The starting design was a helical minibinder of 91 residues, modelled against a bacterial arsenate reductase.

Target sequence: MKNYTYYHNPRCSKSREGLALLEAKKVSLTVKLYLTEKITAKEIEELFLASGLEPLDGLIRTKEAAFKELELKDKKMSVKQWAKVVAENPVLLERPVLTNGKKAIVGRPPENMLALL

Starting binder sequence: SEEEKDEEADKELVEMVVRLIKEAEDAEQARRLLRLVKAYYKYLVKEFKKAKSKHSKKYYKRLIRNDAMLIKLAYERVKELEIEEKLNNNQ

Backbone model:
């Protein structure tokens, strides 16, 4: 009945921890392997809006090598512009992320995502 | 990158999953956990086959061994709860 999307990286321990917690709760999850599946800029923009976070306040991995290589540290960009950058460089997306379509929570720590259930 | 091979975080994950299996309240919850660890096993086997260095192969081999233990534990928990549910249904 309620459907959630879980943005997952199997190489990330927090992402694996979050998935285990959520599976134990018997919720309906669509797991998205966002590094290998196509993610549109619109989809990422919706995550920014649903999270209520400014792009650099938790949804973008600023310590990632791609962040430095693209010289993003001093950029002043709109939510739409940040979403396009992340869609083109999905390694920049912080993970895990749980969304029900209206709200989104970054699972750091993974237990924070339980509030969305 | 480097977060892919975090031994302490891997131990914490195993401990969490063991706890979730032991605390499962019914067979369906345990079956969901069994499916989770089986899916992770398949993922780890793929990563082991792709790994080029001895270090990476040894790393994934250890994770596969840990996950096989979790599969056995989850399977046994499912069977335990299925038996309990059958006994309760026969009252």
């Amino acid at each position: 009945m309620k459907n959630y999307t879980y943005y997952h990286n199997p190489r990330c321990s927090k992402s694996r921890e979050g998935l285990a917690l959520l599976e134990a709760k018997k919720v309906s999850l669509t797991v998205k392997l966002y590094l290998t599946e196509k993610i549109t800029a619109k989809e990422i923009e919706e995550l920014f809006l649903a999270s209520g976070l400014e792009p650099l306040d938790g949804l973008i991995r600023t310590k990632e090598a791609a962040f430095k290589e693209l010289e993003l540290k001093d950029k002043k960009m709109s939510v739409k512009q940040w979403a396009k950058v992340v869609a083109e460089n999905p390694v920049l997306l912080e993970r895990p992320v749980l969304t029900n379509g209206k709200k989104a929570i970054v699972g750091r720590p993974p237990e924070n995502m339980l509030a969305l259930l | 990158s480097e977060e892919e091979k975090d031994e302490e975080a891997d131990k914490e994950l195993v401990e969490m999953v063991v706890r979730l299996i032991k605390e499962a309240e019914d067979a369906e919850q345990a079956r969901r956990l069994l499916r989770l660890v089986k899916a992770y096993y398949k993922y780890l086997v793929k990563e082991f086959k792709k790994a080029k260095s001895k270090h990476s192969k040894k790393y994934y081999k250890r994770l596969i061994r840990n996950d096989a233990m979790l599969i056995k534990l989850a399977y046994e928990r499912v069977k335990e709860l299925e038996i309990e549910e059958k006994l309760n249904n026969n009252q």

Every structure and every verdict on binding here came from computation, not from experiment.

The binder laid its first two helices along a helix of the target. At the centre, its Leu13, Met16, Leu20, Leu33, Leu36 and Tyr40 covered the target's surface from Arg16 to Ala24. Salt bridges flanked this patch: binder Asp26 and Arg32 paired with target Lys26 and Glu23 at one end, and binder Glu47 with target Arg11 at the other.

## Design 1: E3Q, E28D, L36K

Before these swaps, binder Glu3 paired with target Arg61, Glu28 lay against target Lys26, and Leu36 covered target Leu19 and Ala20. With all three made, predicted binding got far worse, and no reliable pose emerged. A lysine charge on a nonpolar patch was a plausible cause, though its effect was not isolated.

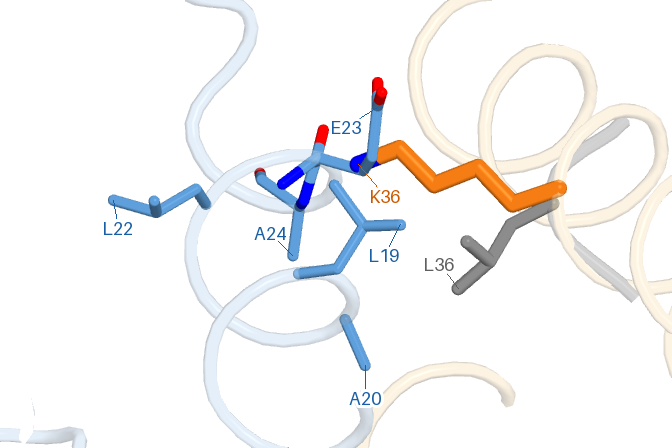
L36K laid onto the earlier pose near target Leu19 and Ala20, with the old side chain gray, the new one orange and target residues blue. Throughout, dashed lines are the polar contacts of just the one model drawn; the description keeps to bonds found in a majority of the models.

## Design 2: E12M

Binder Glu12 sat near the like charge of target Glu17. Binding was computed for the E12M variant, and the result was parity with the starting design. Methionine found no lasting contact, and removing the apparent repulsion seemed to count for little.

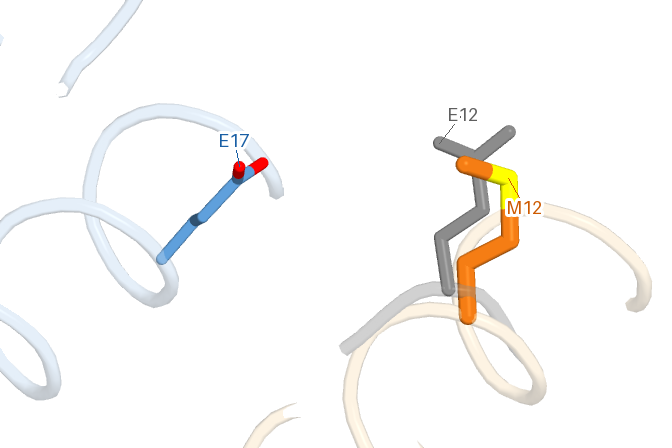
E12M beside target Glu17.

## Design 3: E4D

Glu4, early in the binder's first helix, only grazed target Arg11. Relative to the starting design, E4D made an equivalent predicted binder. The shorter aspartate held no steady contact, suggesting that the original touch mattered little.

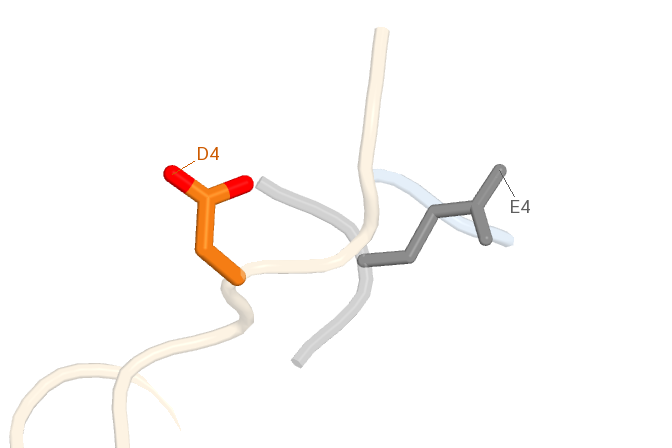
E4D, with the old binder laid onto the new pose and no target residue near enough to draw.

## Design 4: D26E, E28K, R32L

Binder Asp26, Glu28 and Arg32 all met target Lys26. Arg32 also formed a salt bridge with target Glu23 and hydrogen bonds to the backbone of target Glu23 and Val27. When it came to these swaps, predicted binding fell sharply, and the binder could not be placed with confidence. Losing the arginine's polar bonds and setting one lysine beside another could both have contributed.

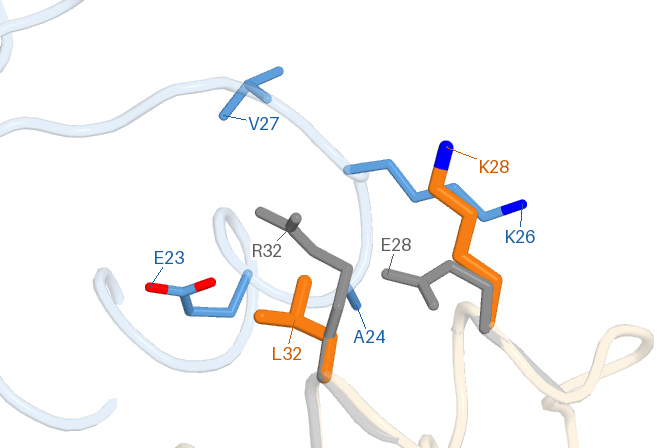
R32L and E28K laid onto the earlier pose near target Glu23, Lys26 and Val27.

## Design 5: L20D

Leu20, in the binder's first helix, rested on target Ala20 and Ala24. Modelling of L20D returned a large loss in binding relative to the starting design, with no dependable pose. Alanine methyl groups offer a carboxylate nothing in exchange for the water it sheds on burial, which probably explained the loss.

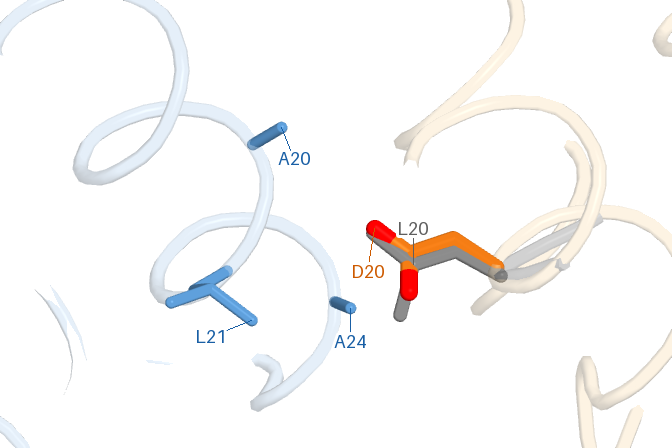
L20D laid onto the earlier pose near target Ala20, Leu21 and Ala24.

## Design 6: E4G

This swap removed the side chain of binder Glu4, which had brushed target Arg11. Compared with the starting design, E4G was predicted to bind about equally well. Glycine, like aspartate, kept no contact, again implying a peripheral position.

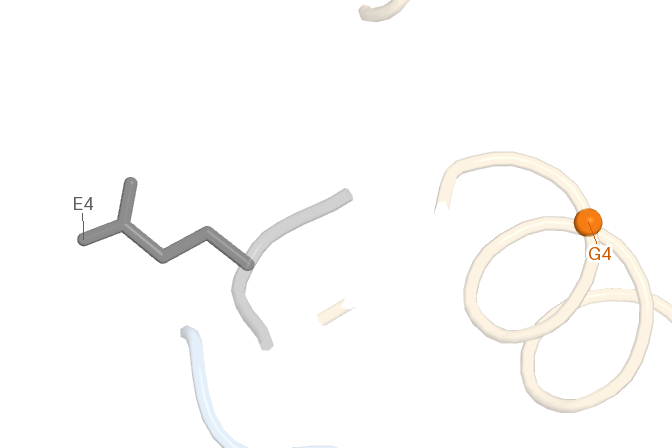
E4G, with the old binder laid onto the new pose and no target residue within drawing range.

## Design 7: M16F

Met16, in the binder's first helix, lay against target Glu17 and Leu21. With M16F, predicted binding got far better, and this became the best design so far. Phenylalanine kept both partners, while binder Leu33 gained contact with target Ala20. The rigid ring probably filled the space better than flexible methionine and helped seat the neighbouring helix.

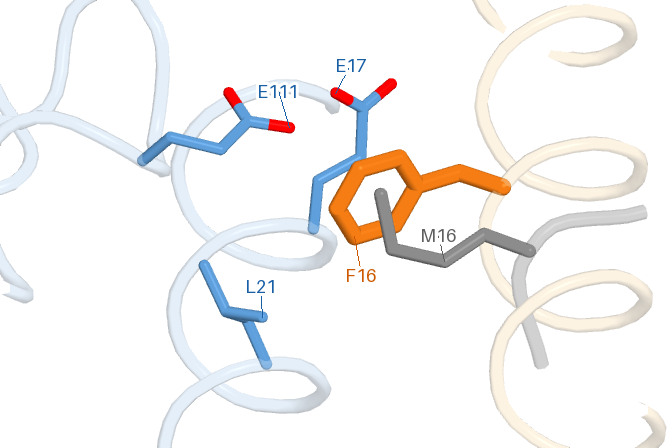
M16F among target Glu17, Leu21 and Glu111.

## Design 8: D10S, R32P, L33F

In the M16F design, binder Asp10 paired with target Arg16, Arg32 met target Glu23 and Lys26, and Leu33 covered target Ala20 and Ala24. Binding was computed for the triple variant, and the result was a large loss, without a trustworthy pose. Proline may have distorted the second helix, but lost salt bridges or crowding by phenylalanine were also possible causes.

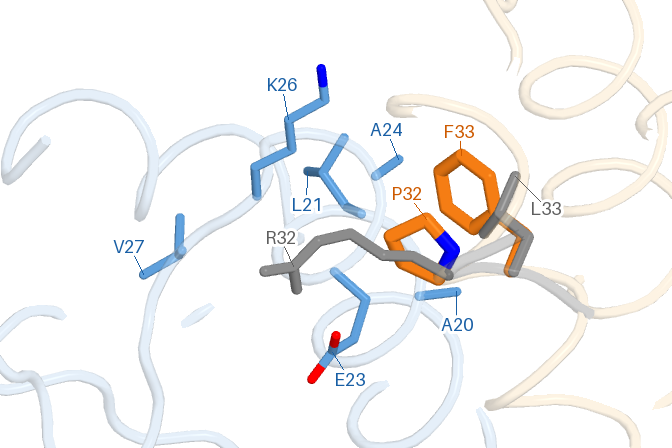
R32P and L33F laid onto the earlier pose near target Ala20, Glu23, Ala24 and Lys26.

## Design 9: D26P

Asp26, in the loop between the binder's first two helices, formed a salt bridge with target Lys26. Relative to the best design so far, D26P made a far poorer predicted binder, whose placement was uncertain. Proline cannot supply that charge pair, and its ring may also have reshaped the loop.

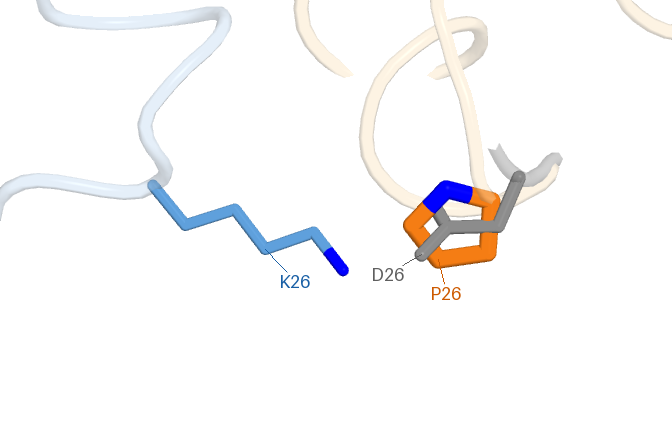
D26P laid onto the earlier pose beside target Lys26.

## Design 10: D10H, E12N, E28I

Binder Asp10 paired with target Arg16, Glu12 paired with target Lys14 while lying near target Glu17, and Glu28 leaned on target Lys26. When it came to these swaps, predicted binding got worse than with M16F alone. Ile28 preserved its contact, but His10 and Asn12 only skimmed target Arg16 and Glu17, respectively. The two missing salt bridges were a likely cause, although no single swap could be blamed.

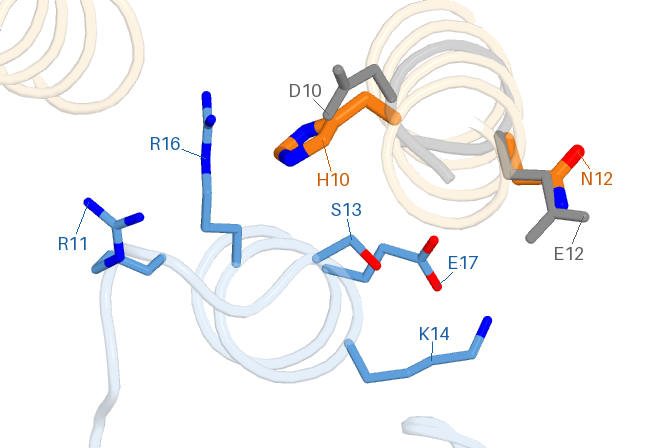
E12N and D10H near target Lys14, Arg16 and Glu17.

## Design 11: L13D

Leu13, in the binder's first helix, nestled against target Arg16 and Glu17. The computed result for L13D was a large loss in binding relative to the best design so far. Aspartate formed a salt bridge with Arg16 but gave up the packing. It was probably too short to cover the nonpolar stems of those two side chains.

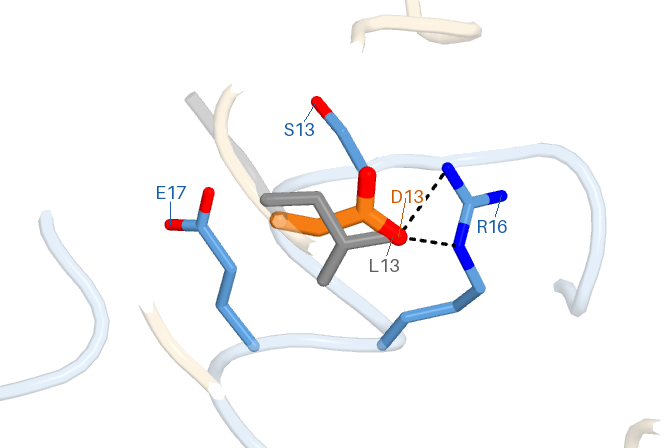
L13D near target Ser13, Arg16 and Glu17.

## Design 12: A9Y

Binder Ala9 made only glancing contact with target Ser13. Against the best design so far, A9Y made a much poorer predicted binder. Tyrosine touched Ser13 just as lightly, so the contacts did not explain the loss.

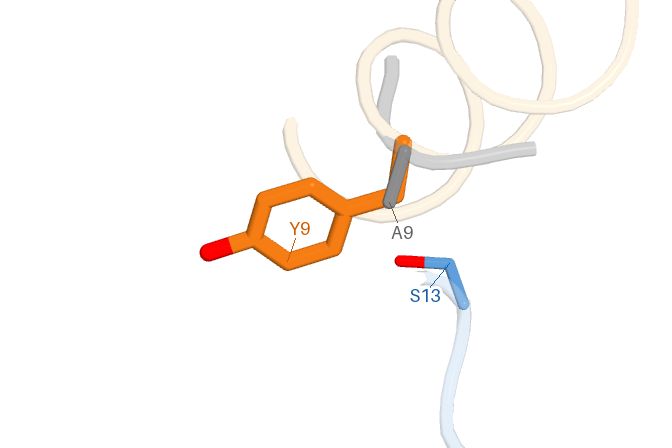
A9Y beside target Ser13.

## Design 13: L44D

Leu44, in the binder's second helix, had no regular partner on the target. With L44D, predicted binding got better, and the swap was carried forward alongside M16F. Aspartate formed a salt bridge with target Arg16. Binder Tyr40 also gained a hydrogen bond to that arginine's backbone, and binder Tyr43 settled against target Arg11. The acid likely helped because it added a charge pair without sacrificing interface packing.

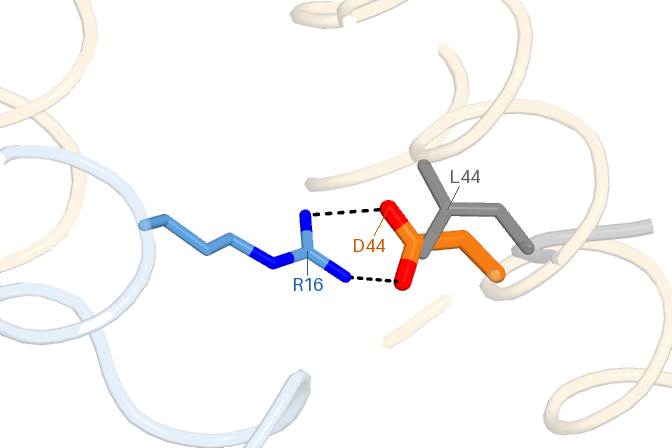
L44D beside target Arg16.

## Design 14: L13E

Binder Leu13 now lay against target Arg16 and Glu17, with a backbone hydrogen bond to the latter. Binding was modelled for L13E, and the result was parity with the best design so far, so the swap was not kept. Glutamate retained those contacts, reached target Ser13 and formed a salt bridge with Arg16. Its extra methylene may have preserved the packing that aspartate lost, though L13D had been tried without L44D.

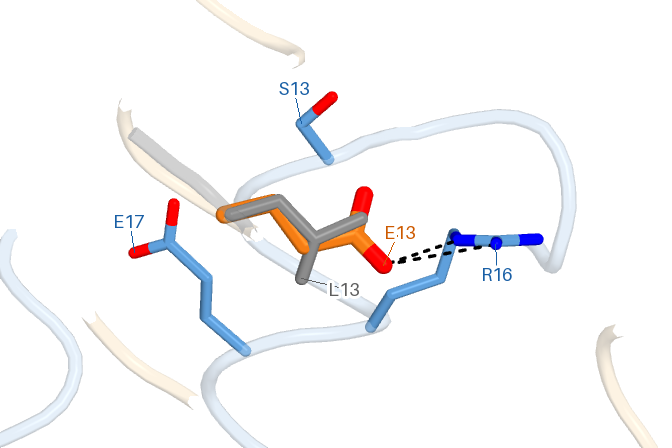
L13E near target Ser13, Arg16 and Glu17.

## Design 15: L13E, V37Y, Y59R

Binder Leu13 still covered target Arg16 and Glu17, Val37 in the second helix had no steady partner, and Tyr59 in the third grazed target Arg11. Relative to the best design so far, these swaps made a better predicted binder, and all three were kept.

Glu13 again combined packing with a salt bridge to Arg16, Tyr37 brushed target Arg16 and Ala20, and Arg59 hydrogen-bonded to the backbone of target Arg11. Elsewhere, binder Asp10 gained a hydrogen bond to target Ser13, and binder Tyr40 both packed against and hydrogen-bonded to target His8. Since L13E alone had been neutral, the gain presumably required one or both of the other swaps.

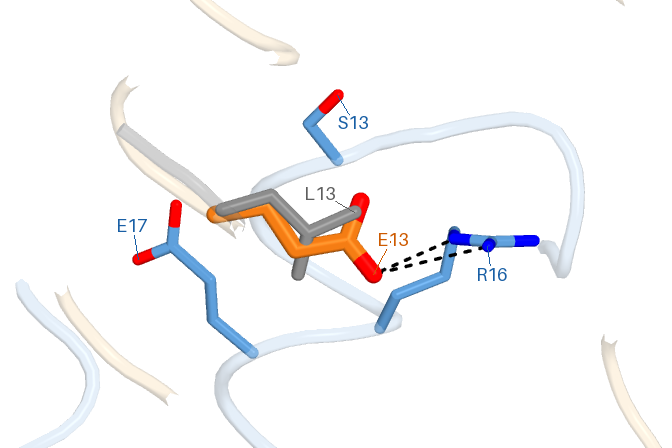
L13E in the triple variant, near target Ser13, Arg16 and Glu17.

## Design 16: A9V

Binder Ala9 lightly touched target Ser13 and Glu17. When it came to A9V, predicted binding stayed about where it was, and alanine was retained. Valine sat more fully against Ser13, but covering a small polar residue apparently added little.

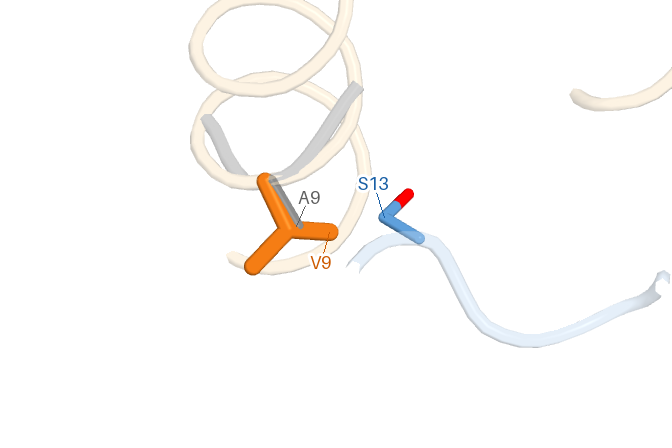
A9V beside target Ser13.

## What the predictions favored

The best design overall was design 15, which carried L13E, M16F, V37Y, L44D and Y59R. It had a confidently modelled interface and was predicted to bind far better than the start.

Final binder sequence: SEEEKDEEADKEEVEFVVRLIKEAEDAEQARRLLRLYKAYYKYDVKEFKKAKSKHSKKRYKRLIRNDAMLIKLAYERVKELEIEEKLNNNQ

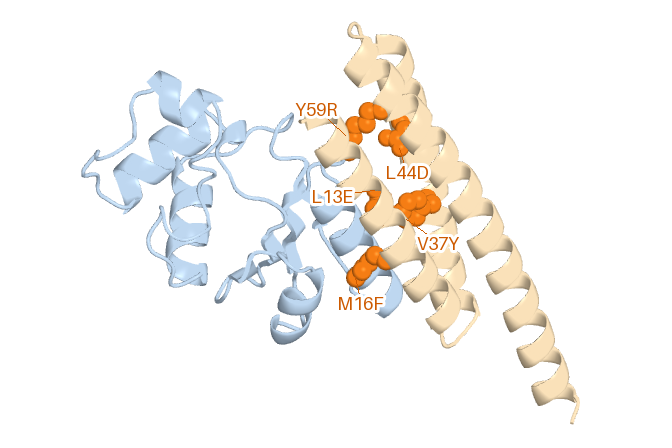
The final complex, with the target pale blue, the binder pale orange and side chains that differ from the start as orange spheres.

The predictions favored a nonpolar centre, with phenylalanine at binder position 16 against target Glu17, Leu21, Pro110 and Glu111, and leucines at 20, 33 and 36 over target Leu19, Ala20, Leu21 and Ala24. Binder position 13 suited a side chain long enough to pack, either leucine or glutamate.

Around that centre, they favored complementary charges and hydrogen bonds. Binder Glu13, Asp44 and Asp67 surrounded target Arg16, while binder Glu12, Asp26, Arg32 and Glu47 paired with target Lys14, Lys26, Glu23 and Arg11, respectively. Binder Tyr40, Tyr43 and Arg59 supplied hydrogen bonds around target His8 and Arg11.

They disfavored aspartate at binder position 13 or 20, proline at 26 and tyrosine at 9. On the less certain evidence of combined swaps, they also weighed against placing a charge at 36, replacing Arg32, or removing the acids at 10 and 12 together.